Side-chain preferences of a nanobody designed against a putative viral endodeoxyribonuclease

The target was a putative endodeoxyribonuclease from a viral metagenome, possibly a single domain of it: MTMNNRWATVFDLWVDGQPKGQPRPRATAINGRVRVYDSGTAEGWKAQIQLAVRPHIQPEPFRCPILLVVSYFLPRPQRLCRRKDPAGPIPHVGKPDLDNLNKALLDSLVACGLLADDRWVVALDAWKWWHRKGDGPGAHLRMSALVTEPVGDDALHGPDCGER

The starting binder was a nanobody, numbered sequentially along its chain like the target: QVQLQQSGGGLVQAGGSLRLSCAASGRAFRYLIIGWFRQAPGKEREFVGGINGVLETTTYADSVRGRFTISRDDAKATVYLQMNSLKPEDTAVYYCATNANPFAEWIPENFGIWGQGTQVTVSS

In silico complex, binder last:
């Protein structure tokens, strides 16, 4: 049995809205007991991700190696909008943390049924920016899947990001 | 989904000029990394030049530096390849392509969305 593997672009799109990091669970004391809960501050952003990827959701979630490439463009403060400041995006040094942004992204992709589980993401290239002057916040997201093309009569398995 | 629509091209005599256009759909246009590639008959696709919308830089292959210029029109969401001082060796099908990784090498394998291609023929 001979198989050929290649990366295929599933989508390359823009997500509108202000990127938010997945909040860390908060702990509080109720009746002398520690309770852990999610503050929900990323839910609007997660919904925007899900809306943007919805046309690409398959009848079965992807269960194959996934490559994600994302640039987050966060709100640019006025102190960086002076004539002397660069017109284009600037590397963002601040909150939200990149790992929290990535967790919100991965959680969204699993929750909407695009990915079976985030364990399938084998590579994630991510950048965090203050957006360019005159533009607005959002994210540029590309997803590729490692597909396997069957050769000749060996194509007896159904597709699931290629070969099963 | 980003889509690329190419226009321009044609037949021109050596020493002449042409301008190729690559119109991008989608709201991320200013952040796009758009590369121009060309493929002559019997040859592999080769990088010609590109514009990086995130880093706001342009890059050119040695074979075209000084003769080709890349620019963009944000209002029309279009990238242009201005080709001057054309040589018969520039004859090829020209493609624009986009990549989401601002630090990737300018090789065809790093580009996931491609325009349809346009023929440029330079006669001697």
């Amino acid at each position: 049995m001979t198989m050929n593997n290649r990366w295929a672009t599933v989508f390359d799109l823009w997500v509108d809205g202000q990127p938010k990091g997945q909040p860390r669970p908060r702990a509080t004391a109720i009746n002398g007991r520690v309770r852990v809960y999610d503050s929900g501050t990323a839910e609007g952003w997660k919904a925007q991700i899900q809306l943007a990827v919805r046309p690409h959701i398959q009848p079965e979630p992807f269960r194959c190696p996934i490559l994600l490439v994302v640039s987050y463009f966060l709100p640019r403060p006025q102190r960086l909008c002076r004539r002397k400041d660069p017109a284009g995006p600037i590397p963002h040094v601040g909150k939200p943390d990149l790992d929290n942004l990535n967790k919100a992204l991965l959680d969204s992709l699993v929750a909407c049924g695009l990915l079976a589980d985030d364990r399938w993401v084998v590579a994630l290239d991510a950048w965090k920016w203050w957006h360019r002057k005159g533009d607005g916040p959002g994210a540029h997201l590309r997803m590729s899947a490692l597909v396997t093309e069957p050769v000749g009569d060996d194509a007896l398995h159904g597709p699931d990001c290629g070969e099963r | 989904q980003v889509q690329l629509q190419q226009s321009g091209g044609g037949l021109v005599q050596a020493g002449g000029s042409l301008r190729l256009s690559c119109a991008a759909s989608g709201r991320a246009f200013r952040y796009l990394i758009i590369g121009w590639f060309r493929q002559a008959p019997g040859k592999e696709r080769e990088f010609v030049g590109g514009i990086n919308g995130v880093l706001e830089t342009t890059t050119y292959a040695d074979s075209v530096r000084g003769r080709f210029t890349i620019s963009r029109d944000d209002a029309k969401a279009t990238v242009y390849l201005q080709m001057n001082s054309l040589k018969p060796e520039d004859t090829a099908v020209y493609y624009c392509a986009t990549n989401a990784n601002p630090f990737a090498e300018w090789i065809p394998e790093n580009f996931g969305i491609w325009g349809q291609g346009t023929q440029v023929t330079v006669s001697s």

All structures and outcomes described here were predicted by computation, and none was measured experimentally.

The first trial introduced V54I into CDR2 of the binder, where Val54 rested against Trp129 on a strand of the target. The predicted grip on the target tightened, and the variant became the reference, the best design so far and the basis for further mutations. Ile54 kept the Trp129 contact and also reached the target's Phe73, its extra carbon probably filling space between these aromatic rings. Elsewhere, the binder's Val2 gained packing on Asp12, and the backbone of its Gly112 a hydrogen bond to Thr9.

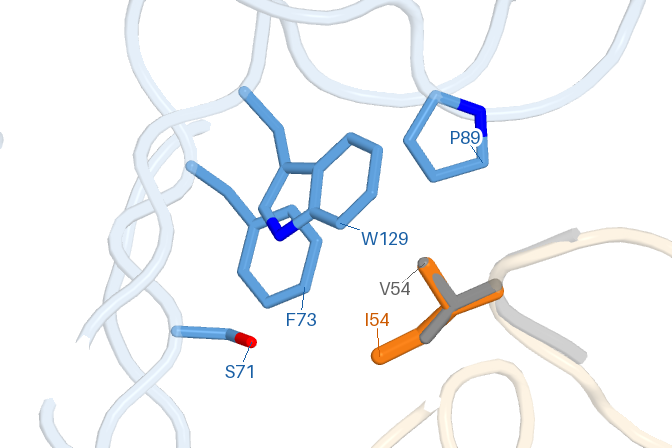
V54I near target Ser71, Phe73, Pro89 and Trp129, with the old side chain in gray, the new one in orange and target residues in blue. Throughout, dashed lines are the polar contacts of just the one model drawn; the discussion ignores those that don't recur across predictions.

The second trial made Y31W in CDR1. Tyr31 lay against the target's Trp14, Phe73, Pro89, Arg132 and Asp135, hydrogen bonding to Asp135 and the Arg132 backbone. Upon Y31W, the complex was predicted to form far less readily. The variant could not be placed reliably on the target. The broader indole may have fitted this enclosed site poorly, and it lacked the tyrosine hydroxyl.

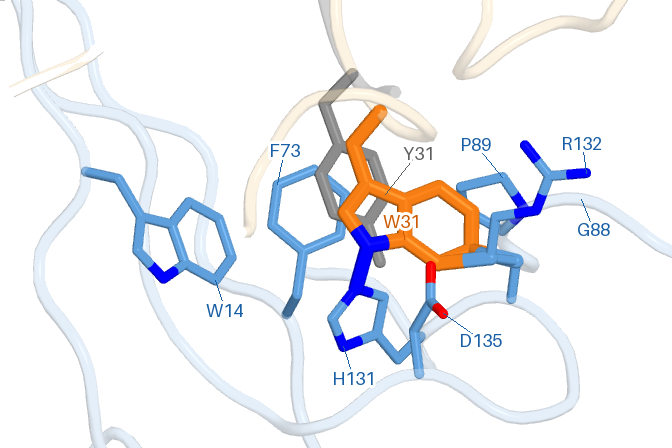
Y31W with target Trp14, Phe73, Gly88, Pro89, His131, Arg132 and Asp135.

The third trial tested R27T, also in CDR1, where Arg27 lay on the target's Trp14 and formed a salt bridge with Asp16. Computational scoring placed the variant below the reference. Thr27 only hydrogen bonded to the Trp14 backbone, presumably lacking the reach and charge to replace arginine. The binder gained contacts with Leu13 and His131, but its Gln1 and Val2 lost their hydrogen bonds to the Asp12 backbone, and Tyr31 left Pro89.

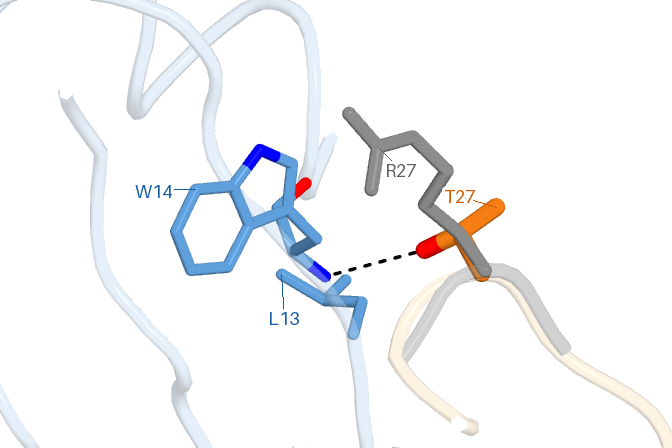
R27T with target Leu13 and Trp14, the old binder superimposed on the new pose.

In the fourth trial, G112S altered the CDR3 glycine whose backbone bonded to the target's Thr9. The modelled grip loosened. Ser112 hydrogen bonded to Thr9 and Arg142, and the binder's Thr98 and Tyr31 gained bonds too, but Gln1 lost its bond to Asp12, Ala28 left Trp14 and Tyr31 left Pro89. Accommodating even a small side chain may have shifted the binder at a cost the new bonds did not repay.

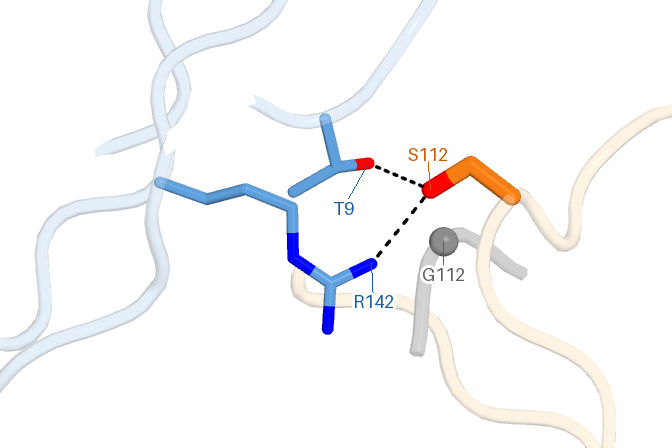
G112S with target Thr9 and Arg142.

The fifth trial made R30K in CDR1. Arg30 formed a salt bridge with Asp135 in a target loop, while pressing against the similarly charged Arg132. Upon R30K, the complex was predicted to form more readily, and this variant became the reference. Lys30 still touched Arg132 but gave up the salt bridge. Easing the repulsion between neighboring positive groups may have outweighed that loss.

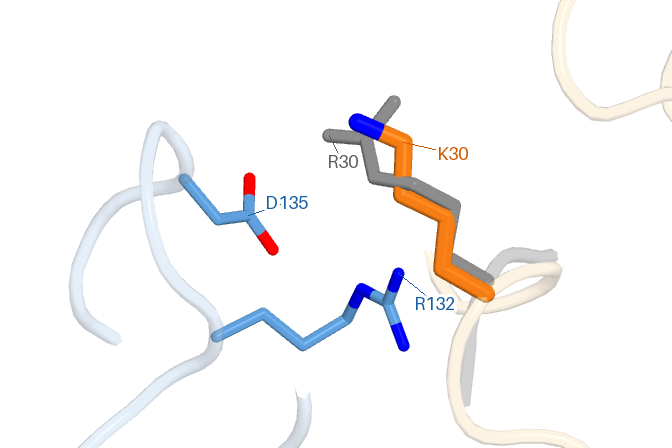
R30K with target Arg132 and Asp135.

The sixth trial combined R27Q, G53A and A100V. In the current reference, Arg27 lay on the target's Trp14 without the earlier salt bridge, Gly53 in CDR2 grazed Pro89 and Arg132, and Ala100 in CDR3 sat against Val69 and Arg142. The prediction placed the variant far below the reference, with no dependable binding arrangement. The lost charge at 27 or crowding at either small residue could have been responsible, but these effects could not be separated.

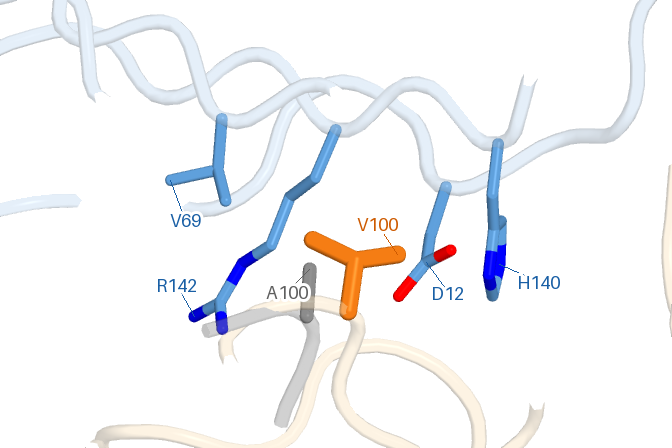
A100V with target Asp12, Val69, His140 and Arg142.

The seventh trial introduced R27K alone, replacing the arginine that rested on the target's Trp14. The predicted grip neither tightened nor loosened appreciably, and the reference was retained. Lys27 lay on Trp14 and formed a salt bridge with Asp16. The two long, basic side chains appeared interchangeable, and restoring the salt bridge brought no evident gain.

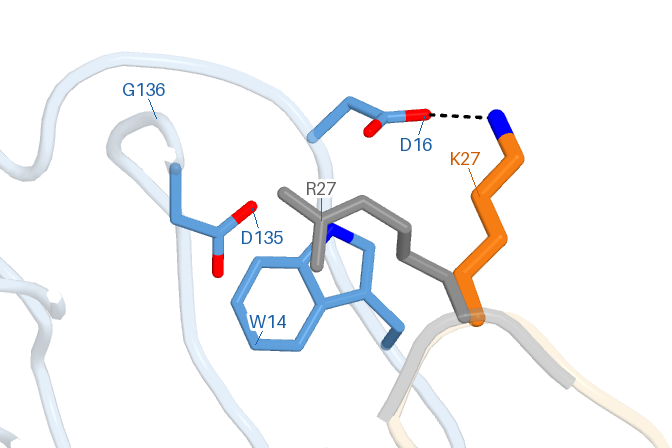
R27K with target Trp14, Asp16, Asp135 and Gly136.

The eighth trial combined R27K, Y31L and N99I. Arg27 lay on the target's Trp14, Tyr31 occupied the site lined by Trp14, Phe73 and Pro89 while bonding to Arg132 and Asp135, and Asn99 in CDR3 hydrogen bonded to Arg142. With these mutations, the modelled complex formed more readily, and all three entered the reference.

Lys27 again paired with Asp16. Leu31 gave up the tyrosine's hydrogen bonds but nestled against Trp14, Phe73, Pro89, His131 and Arg132, whereas Ile99 only brushed Arg142. The binder's Ile54 now reached Pro89, although Ala28 lost a contact with His140 and Lys30 came close to the positive charge of Arg132. Better nonpolar packing was a plausible explanation. R27K alone had made little difference, but neither Y31L nor N99I could be credited individually.

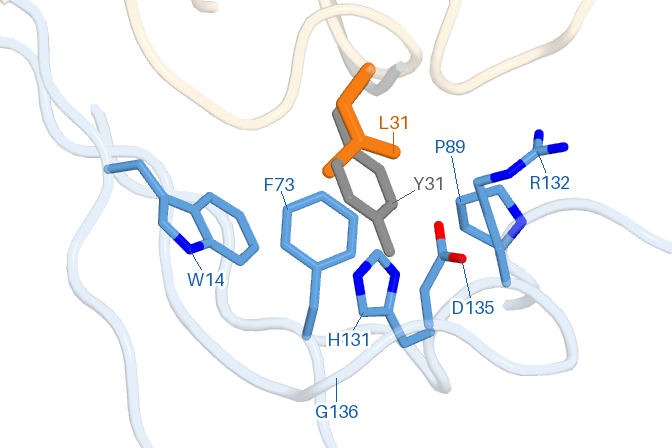
Y31L with target Trp14, Phe73, Pro89, His131, Arg132, Asp135 and Gly136.

The ninth trial made E105K in CDR3, where Glu105 had no persistent contact with the target. Computational scoring put it about level with the reference, which was kept. Lys105 made no lasting contact either, so the reversed charge was probably too remote to matter.

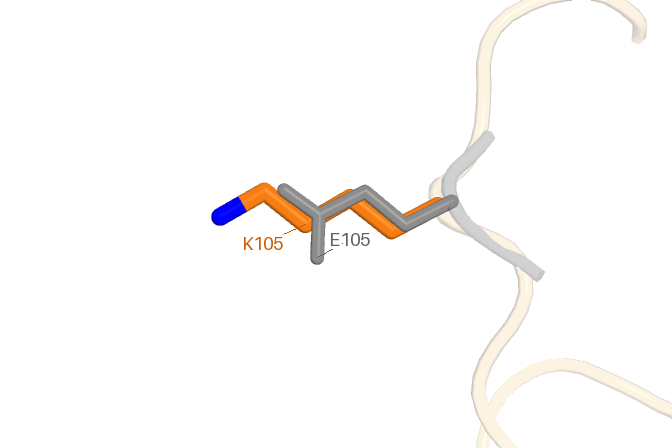
E105K, with no target residue near enough to be shown.

In the tenth trial, L31F replaced the leucine enclosed by the target's Trp14, Phe73, Pro89, His131 and Arg132. The predicted grip loosened greatly, and no reliable pose emerged. Size alone was an insufficient explanation, since tyrosine had been accommodated in earlier designs. Phenylalanine may have imposed a rigid ring without the compensating hydrogen bonds of tyrosine, although the surrounding binder sequence had also changed.

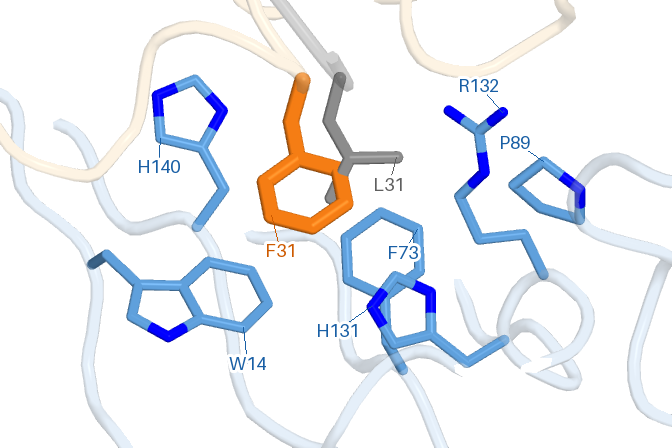
L31F with target Trp14, Phe73, Pro89, His131, Arg132 and His140.

The eleventh trial combined K27Y, G112Q and I113T. Lys27 engaged the target's Trp14 and Asp16, Gly112 bonded through its backbone to Thr9, and Ile113 in CDR3 lay against Thr9 and Asp12. The complex was predicted to form far less readily, and its geometry was uncertain. Removing the charge at 27, adding bulk at 112 and making 113 smaller and more polar could each have contributed.

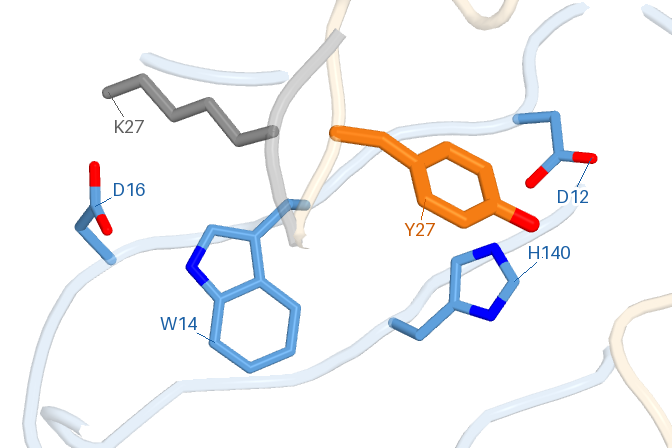
K27Y with target Asp12, Trp14, Asp16 and His140.

The twelfth trial tested P108A at a CDR3 proline that made no sustained contact with the target. The prediction ranked it roughly level with the reference, and it was not carried forward. Ala108 also stayed clear of the target, suggesting that the loop did not depend on proline's rigidity here.

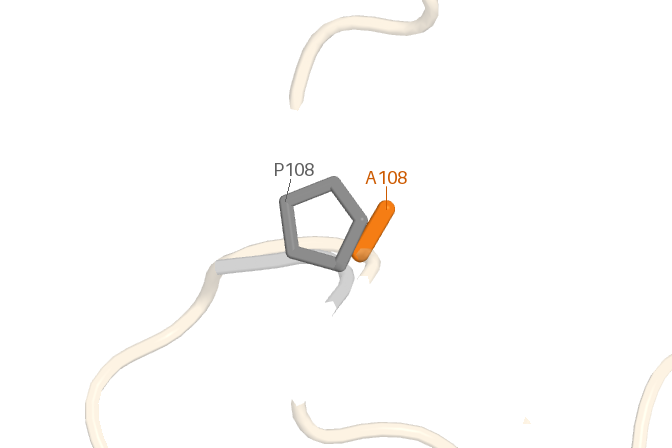
P108A, with no target residue within drawing distance.

The thirteenth trial combined L55F, N101Y and G112L. Leu55 in CDR2 lightly touched the target's Trp129, Asn101 in CDR3 rested on Trp127, and Gly112 bonded to Thr9. The modelled grip loosened sharply, leaving no trustworthy pose. Every mutation enlarged a side chain, so crowding was plausible, though it could not be traced to one position.

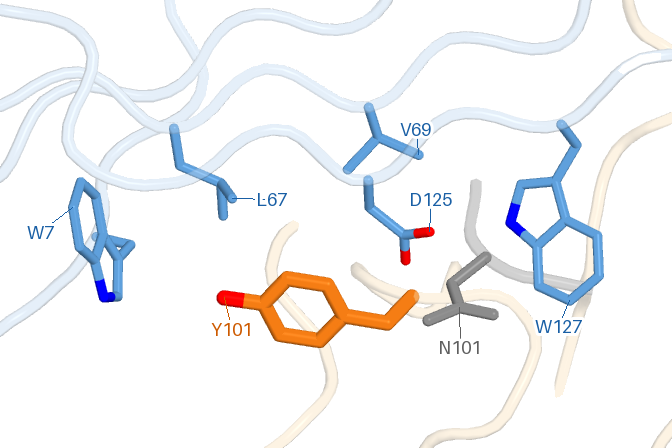
N101Y with target Trp7, Leu67, Val69, Asp125 and Trp127.

The fourteenth trial made K27I, replacing the lysine that lay across the target's Trp14 and paired with Asp16. Upon K27I, the complex was predicted to form much less readily. Ile27 lost both partners and touched His140 instead. Together with the threonine result, this suggested that an uncharged side chain branching near the backbone was a poor substitute for a long, basic one.

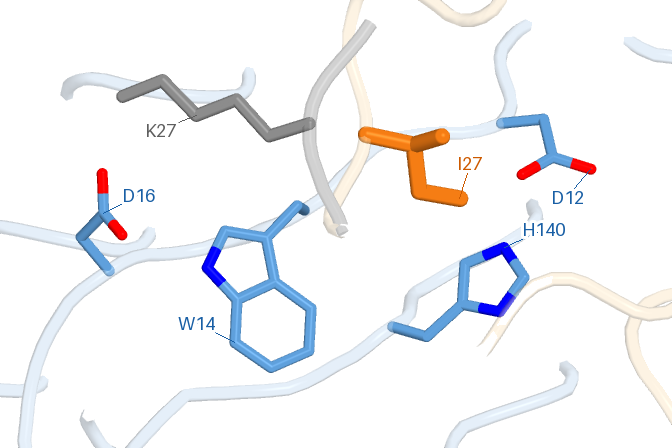
K27I with target Asp12, Trp14, Asp16 and His140.

The fifteenth trial combined I54L, N101M and F103L. Ile54 contacted the target's Phe73, Pro89 and Trp129, Asn101 rested on Trp127, and Phe103 in CDR3 lay against Trp127 and Trp129. Computational scoring placed the variant far below the reference. Leu54 retained only Phe73, Met101 touched Val69 and Asp125 instead of Trp127, and Leu103 kept only Trp127. Poorer coverage of the tryptophans probably mattered, although this trial did not isolate any one mutation.

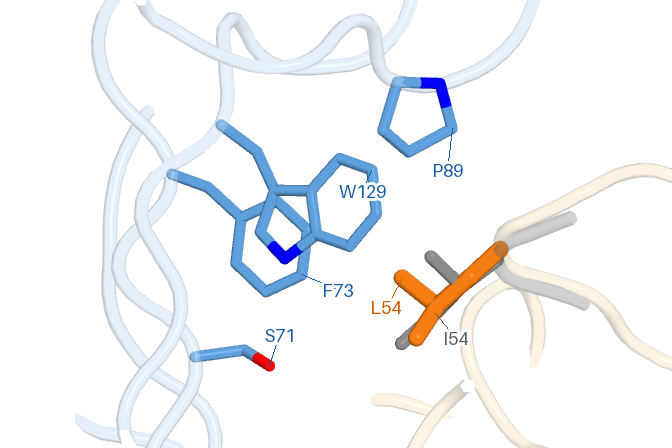
I54L with target Ser71, Phe73, Pro89 and Trp129.

The sixteenth trial introduced G112P at the glycine whose backbone bonded to the target's Thr9. The predicted grip loosened greatly, and the binder found no convincing placement. Proline restricts the backbone and has no amide hydrogen to donate. Since serine had also scored below glycine, the position probably needed glycine's flexibility or minimal size.

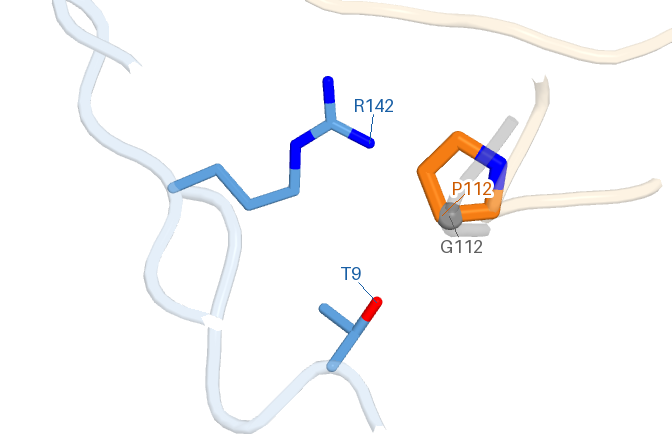
G112P with target Thr9 and Arg142.

The seventeenth trial made I54L alone, at the isoleucine contacting the target's Phe73, Pro89 and Trp129. The modelled complex formed far less readily. Leu54 touched the same residues, but the binder's Phe103 lost its packing on Trp129, as did Val2 on Asp12. These changes did not fully explain so large a drop. Valine and isoleucine both branch at the beta carbon, and leucine's different shape may have disturbed the surrounding fit.

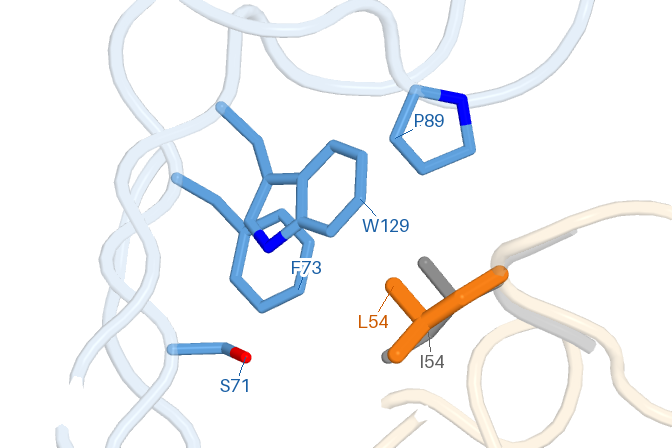
I54L as a single mutation, with target Ser71, Phe73, Pro89 and Trp129.

The best design overall was that of the eighth trial, carrying R27K, R30K, Y31L, V54I and N99I. It was predicted to bind far better than the starting design, with a confidently modelled interface.

Its sequence was: QVQLQQSGGGLVQAGGSLRLSCAASGKAFKLLIIGWFRQAPGKEREFVGGINGILETTTYADSVRGRFTISRDDAKATVYLQMNSLKPEDTAVYYCATIANPFAEWIPENFGIWGQGTQVTVSS

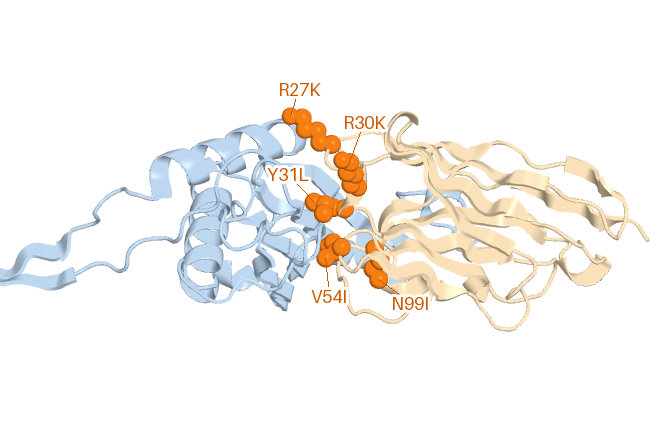
The whole final complex, with the target in pale blue, the binder in pale orange and side chains differing from the start as orange spheres.

Taken together, the predictions favored a binder that covered the aromatic residues on the target's strands with closely fitting side chains. The binder's Leu31, introduced only in combination, occupied the site between Trp14, Phe73 and the neighboring loops. Isoleucine was preferred at 54, against Phe73, Pro89 and Trp129. In CDR3, Asn101, Pro102 and Phe103 covered Trp127, with Pro102 and Phe103 extending to Trp129, while Ala100 sat against Val69 and Arg142, although none was varied alone.

Around this core, the predictions favored lysine or arginine at binder position 27, beside the target's Trp14 and Asp16, and lysine over arginine at 30, beside Arg132, which also formed a salt bridge with the binder's Glu56. Glycine was preferred at 112, next to Thr9, and the binder's Gln1, Val2 and Ile113 lay along Asp12. Positions 105 and 108 tolerated the changes tried. The predictions disfavored threonine or isoleucine at 27, tryptophan or phenylalanine at 31, leucine at 54, and serine or proline at 112. Preserving the overall fit appeared to matter more than adding hydrogen bonds or salt bridges.